Biochemist: The target is the UPF0336 protein SacxiDRAFT_1657, from Actinomycetes: MVVDGLRPHCPRPTAASAAPEAGSLPFVPLDPSFAGRTYPPTTTYEVSRAKIAEFAEAIGDDNPLYRDPDAARSAGYPDVIAPPTFLTIINLASINAIVADPELGLDYSRMVHGDQRFTHHRPVHAGDVLRLTTHIDDVFARAGNDFLNVRADVETTAGEAVCTTHAQLVVRGE

The starting design is a 66-residue minibinder: MTEKERILWLLRNIRWLLSAMLNGNFEYDGPIEDKTFKPNPEKVKHAKGIVEVLIKELKKEIKEEQ

The predicted pose of the binder on its target:
Amino acid sequence: MVVDGLRPHCPRPTAASAAPEAGSLPFVPLDPSFAGRTYPPTTTYEVSRAKIAEFAEAIGDDNPLYRDPDAARSAGYPDVIAPPTFLTIINLASINAIVADPELGLDYSRMVHGDQRFTHHRPVHAGDVLRLTTHIDDVFARAGNDFLNVRADVETTAGEAVCTTHAQLVVRGE
Amino acid sequence: MTEKERILWLLRNIRWLLSAMLNGNFEYDGPIEDKTFKPNPEKVKHAKGIVEVLIKELKKEIKEEQ
């Protein structure tokens, strides 16, 4: 991209306006420079057979790999494995770190979860001791809403990569 | 942000995830052996219904405190 050194970018002047009426507040986008922010790693989370079974029961998935350690070991796993969406349990903690960031000043009442992806490097199994590190990969505005693309790197305490989560958070302007 | 408001936000996120399981609106990939991941729609709808009741009750409590 060629920088136009002969014409500086000319920001558009903001028209003076009266205080907005109730129910029609002006939209001010989040600062895109929040992209690249990283939060401290979480405390550890130990994956238990009981929590895996509870999650599987709540969603009604009878897969024996989630419930029966002998079946899981016969399939070559160290212990029961978790369903592919299980890490949402600890991913909510990473989203909560963003909500709690006073510099972002997010209005959680207008925030919704827009998208979610789990890229597993291996299955999660009972006995894993996990920690996650949250990153804001991107911040942008579209159609009067702010979007945050959030990534969590999930690792064992020994540093083994287990999963990378991606979430899109939407802060509604209205 | 009050503790009740934080809980409300978390409940809305749980509701979203349960809805995504019903609609197939989540993605996963990688070396996962589970090609038979099949949440039961009736169980997921039931769980979502419980969360919706909790959201409704908590919104009422928040409104009454304002």

Where do they meet?

Structural biologist: Every structure and outcome here is a computed prediction, not a measurement. The binder's first helix lies against the target around Y108 and H113. A long loop pairs with the target strand carrying F118 and H120, crosses target P84, and reaches the second helix beside target I59.

Biochemist: What happens with the binder mutations E27->S, E33->R and K43->G?

Structural biologist: The candidate ranks lower than the start, with no reliable pose. Binder E27 originally rests against target R117, E33 grazes target Y77, and K43 forms a salt bridge with target E57. Glycine cannot make that bridge and may loosen the helix.

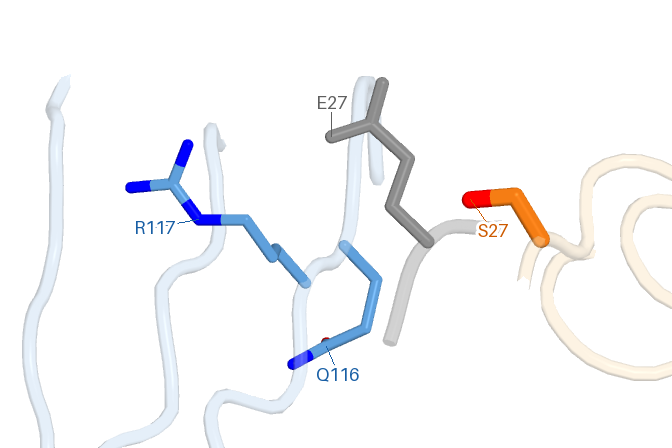
E27->S overlaid on the earlier pose near target Q116 and R117, with the old side chain gray, the new orange and the target blue. Throughout, dashed lines are the polar contacts of just the one model drawn; some don't hold up in repeat predictions, and the text doesn't count them.

Biochemist: And Y28->L with F37->I?

Structural biologist: They are predicted to weaken binding greatly, leaving the placement uncertain. Both original rings touch target P84, and binder F37 also covers target I59, P83 and T85. Smaller aliphatic side chains probably fill that surface poorly.

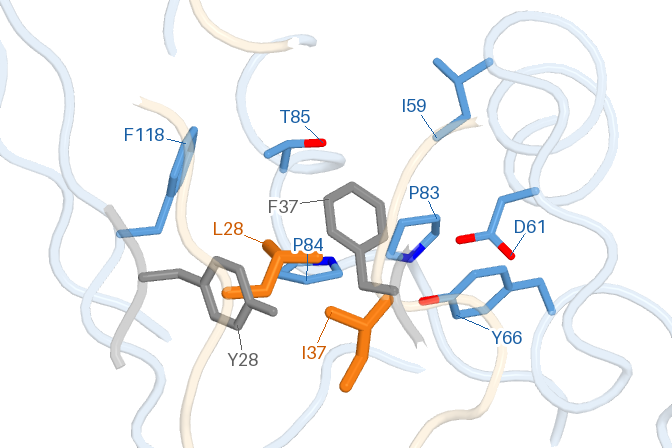
F37->I and Y28->L on the earlier pose, with target I59, P84 and F118.

Biochemist: What about M1->L and E27->F?

Structural biologist: The ranking hardly moves, so the start stays. Leucine loses most of methionine's packing against target V99 and Y108. Phenylalanine keeps the contact with target R117 and the backbone hydrogen bond to F118, which needs no particular side chain.

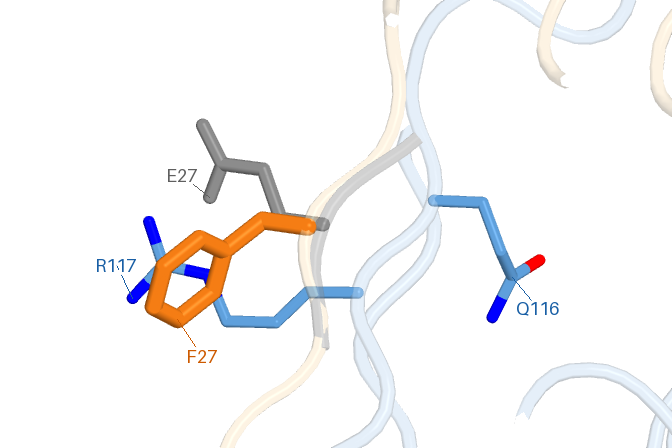
E27->F beside target Q116 and R117.

Biochemist: How do F26->Q and N40->Y fare?

Structural biologist: They rank far lower, without a trustworthy pose. Binder F26 normally touches target T85, while N40 bonds backbone to backbone with target I59 and sits against G60. Tyrosine may be too bulky for that close approach.

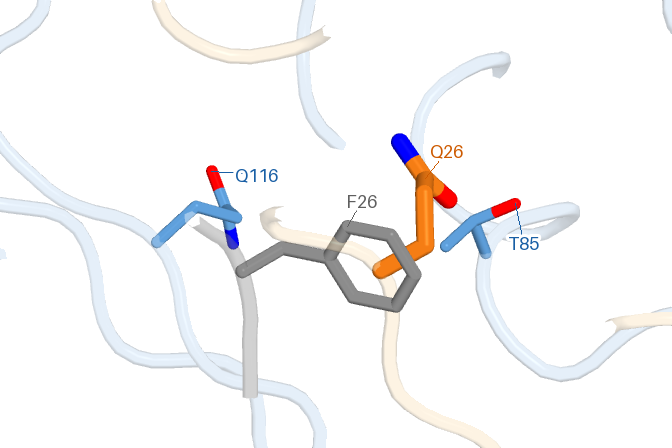
F26->Q on the earlier pose, with target T85 and Q116.

Biochemist: And E27->D with D29->H?

Structural biologist: Predicted binding is about unchanged. Binder D27 adds a backbone bond to target Q116. Histidine loses aspartate's hydrogen bond to target T119 but reaches R117, and the strand pairing survives.

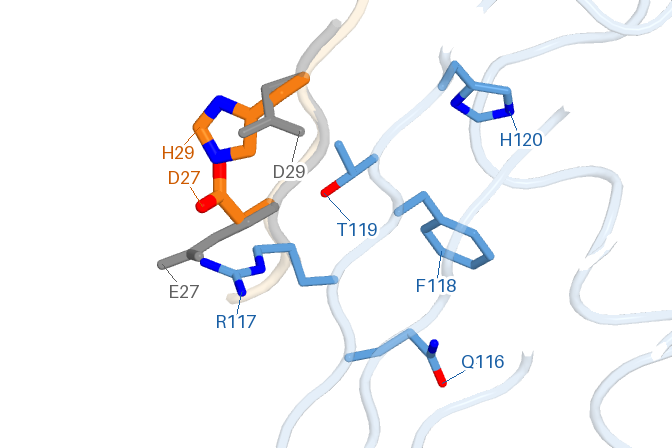
D29->H and E27->D along target Q116 to H120.

Biochemist: What of D29->V with V44->T?

Structural biologist: This candidate ranks lower, and its pose is unclear. Valine cannot replace aspartate's hydrogen bond to target T119, though histidine manages without it. I therefore suspect threonine, which brings a hydroxyl to where binder V44 meets the hydrophobic target I59.

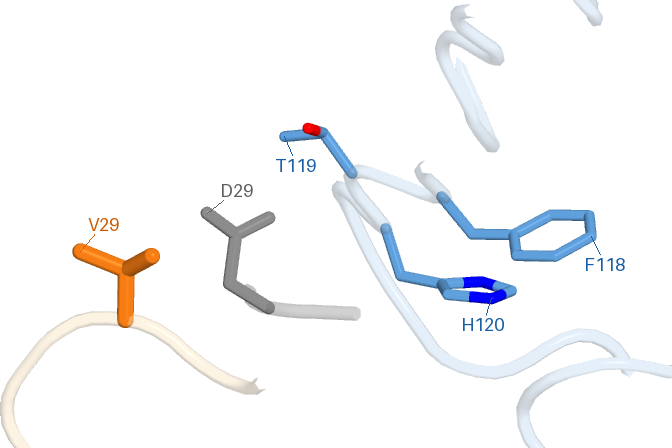
D29->V on the earlier pose, with target F118, T119 and H120.

Biochemist: Suppose D29->H comes with E33->T?

Structural biologist: It roughly ties with the start, which remains the best design so far. Histidine again lies against target R117 and T119. Threonine drops the faint contact with target Y77, apparently at little cost.

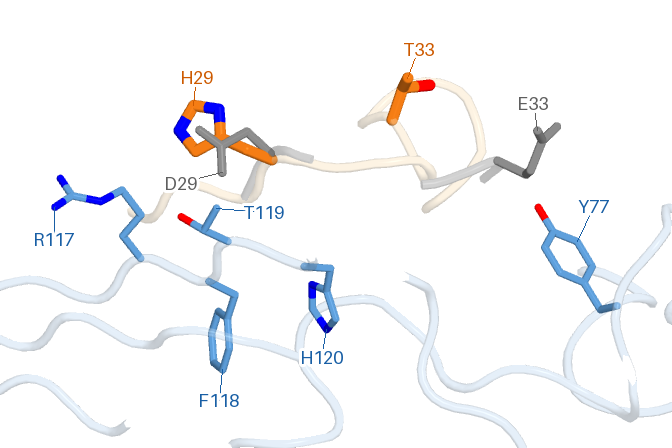
D29->H and E33->T with target Y77, R117 and T119.

Biochemist: What do N25->R, E27->K and K35->I do?

Structural biologist: They are predicted to strengthen binding greatly, and all three carry forward. Binder positions 25 and 35 previously lack steady contacts. Now arginine hydrogen-bonds to the backbone of target G114, and isoleucine settles against target Y66, I81 and P123, a patch suited to a hydrophobic side chain. Binder K27 adds a backbone bond to target Q116. The loop seems better anchored, though no single mutation can take the credit.

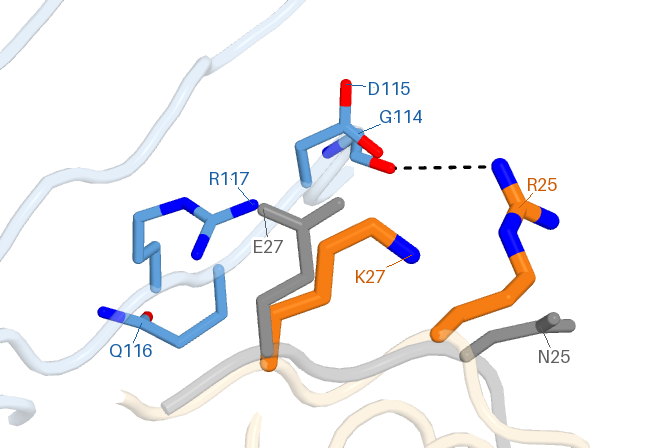
E27->K and N25->R near target G114 to R117.

Biochemist: From there, F26->R and D29->Y?

Structural biologist: The pair ranks higher, giving the best design so far. Arginine gives up phenylalanine's contacts with target T85, Q116 and F118. Tyrosine loses aspartate's salt bridge to target R117 and hydrogen bond to T119, but lies against both and keeps the backbone pairing. Binder K27 gains a salt bridge to target D115. These gains may outweigh the losses, but the contacts alone don't settle why.

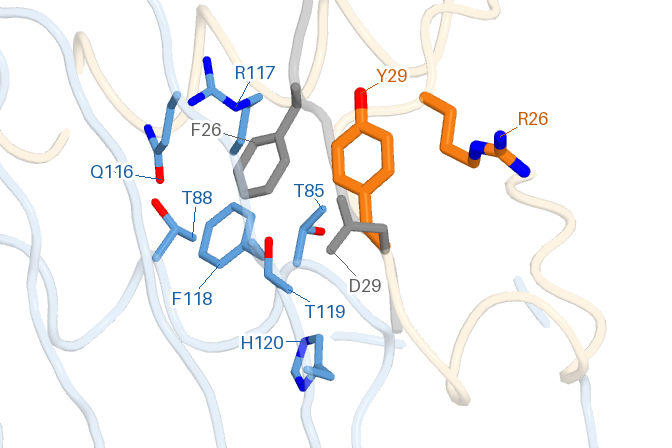
D29->Y and F26->R with target T85, R117 and T119.

Biochemist: How about L17->I, I35->K and F37->Y?

Structural biologist: Predicted binding weakens sharply, and no dependable pose emerges. All three alter hydrophobic contacts: binder L17 with target T88 and F118, I35 with target I81 and P123, and F37 with target I59, P83 and P84. The new branching, charge or hydroxyl could each interfere.

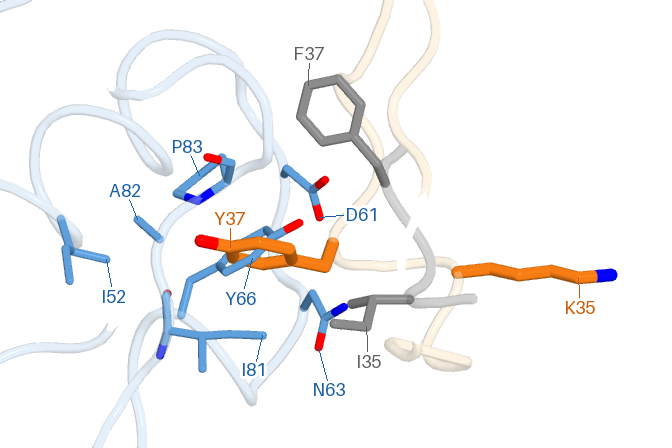
F37->Y and I35->K on the earlier pose, with target Y66, I81 and P83.

Biochemist: And K27->N with I32->V?

Structural biologist: That candidate ranks higher, so both mutations stay. Asparagine trades the salt bridge with target D115 for a hydrogen bond to the Q116 backbone, and binder W16 gains one to the backbone of target G114. Valine, though smaller, retains isoleucine's contacts with target P84, H120 and P123. A closer fit along the strand may explain the gain.

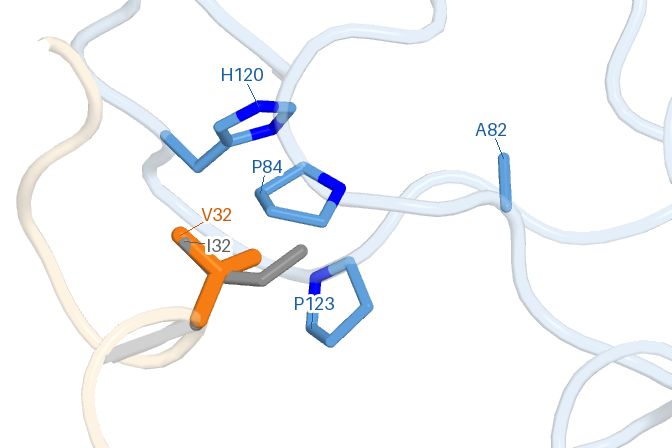
I32->V among target P84, H120 and P123.

Biochemist: What comes of M21->R and Y29->F?

Structural biologist: They rank far lower, with the binder's position unresolved. Phenylalanine preserves the ring that meets target R117 and T119. Arginine is the likelier problem, introducing charge where methionine touches target I59.

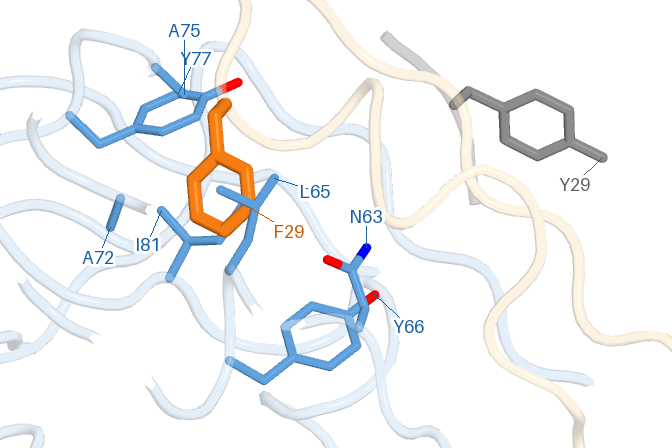
Y29->F on the earlier pose, with target Y66, Y77 and I81.

Biochemist: And R12->W, N27->Y and I35->M?

Structural biologist: Together they are predicted to weaken binding substantially. Binder position 12 still only brushes target M111. Tyrosine exchanges the bond to target Q116 for contact with T85. Methionine keeps target I81 but shifts from P123 to Y66, while binder T36 loses its backbone bond to that tyrosine. The lost hydrogen bonds may matter more than the new packing.

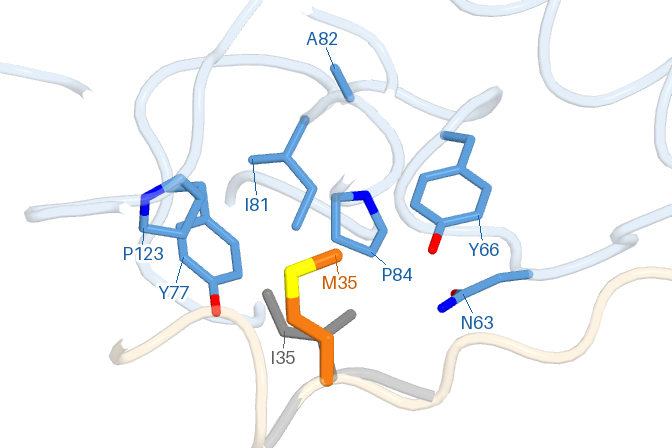
I35->M near target Y66, I81 and P123.

Biochemist: What about R6->K with N40->I?

Structural biologist: The candidate ranks far lower and adopts a different pose. Lysine loses arginine's glancing contacts with target L92 and N96. Isoleucine loses asparagine's backbone bond to target I59 and its contact with G60. As with tyrosine here, a bulkier residue may distort the end of the loop.

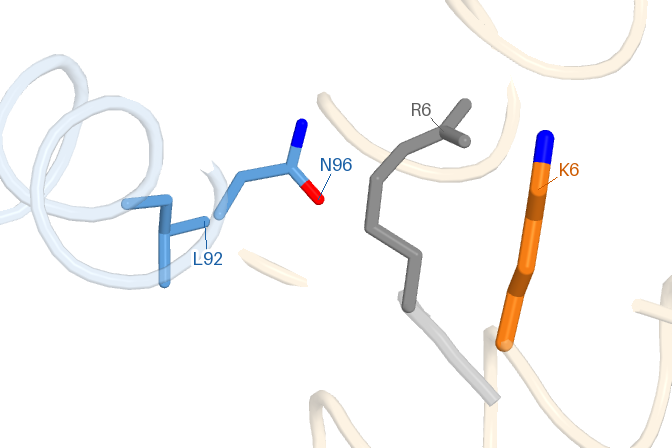
R6->K near target L92 and N96.

Biochemist: And M21->R with P39->Y?

Structural biologist: Predicted binding is much weaker, with no credible placement. Both original residues lean on target I59. Arginine is again suspect, but it never appears alone, and losing proline could also relax the loop.

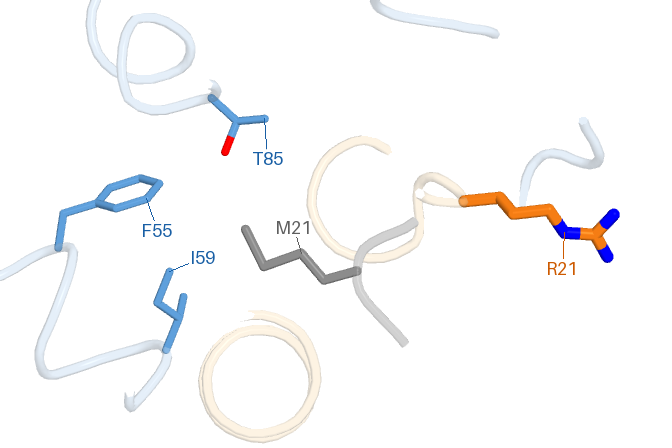
M21->R on the earlier pose, with target F55, I59 and T85.

Biochemist: How do R6->H and V32->A compare?

Structural biologist: They rank lower. Histidine gains a hydrogen bond to target N96, but alanine reaches only target H120, losing P84 and P123. A methyl group is probably too small for that patch.

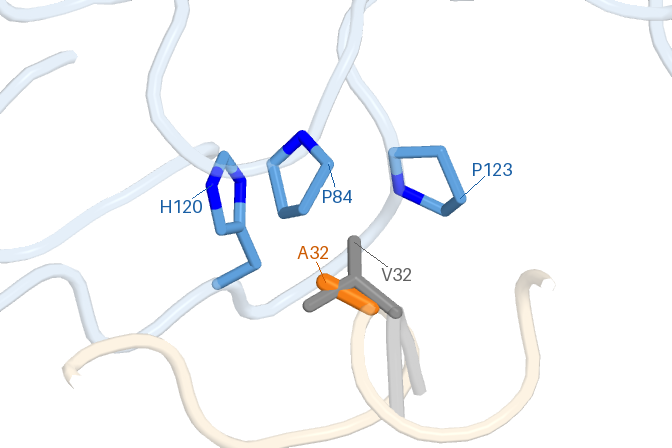
V32->A with target P84, H120 and P123.

Biochemist: And N27->L with V32->S?

Structural biologist: This pair ranks far lower. Leucine touches target T85 and keeps the backbone pairing with F118, but loses the bond to Q116. Small, polar serine holds none of valine's contacts, again suggesting that binder position 32 needs hydrophobic bulk.

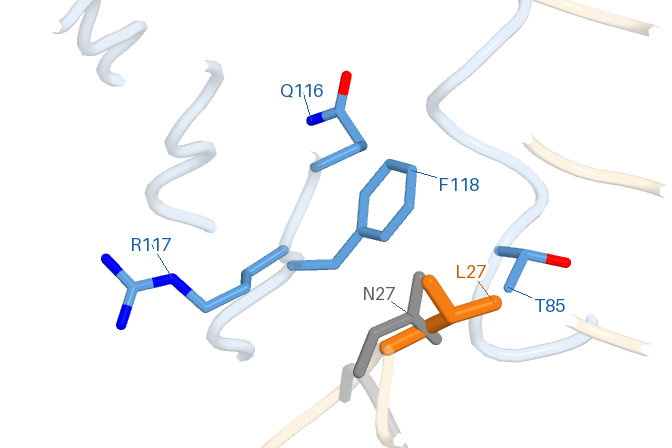
N27->L near target T85, Q116 and F118.

Biochemist: Which design ranks highest overall?

Structural biologist: The one carrying N25->R, F26->R, E27->N, D29->Y, I32->V and K35->I, which has a confidently predicted interface and ranks far higher than the start: MTEKERILWLLRNIRWLLSAMLNGRRNYYGPVEDITFKPNPEKVKHAKGIVEVLIKELKKEIKEEQ

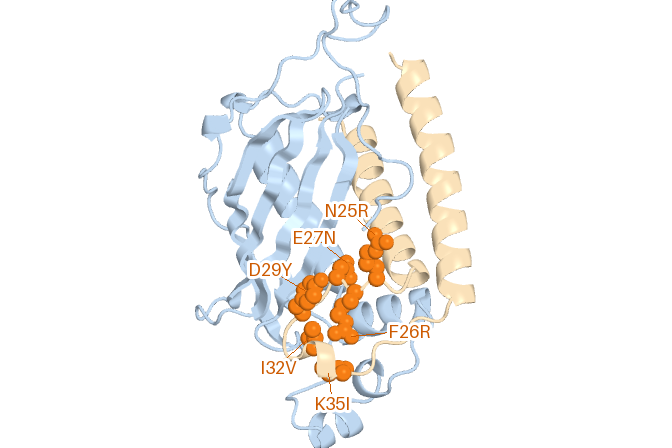
The final complex, with the target pale blue, the binder pale orange and side chains that differ from the start as orange spheres.

Biochemist: So what does this target want from a binder?

Structural biologist: The mutations come in groups, so individual preferences are inferences. The predictions favor backbone pairing from binder positions 27 and 29 to target F118 and H120. Both tolerate several side chains, but the leading combination has asparagine bonding to target Q116 and tyrosine covering target R117 and T119. Nearby, binder W9, N13 and W16 hold the target stretch from M111 to Q116.

They also favor hydrophobic anchors on the binder: valine at 32 and isoleucine at 35 around target P123, rings at 28 and 37 against target P84, leucine at 17 against target T88, and M21, P39 and V44 around target I59. Binder N40 and K43 complete that end with a backbone bond and a salt bridge. The predictions argue against charged or polar replacements at those anchors, anything smaller than valine at 32, and bulky residues at 40.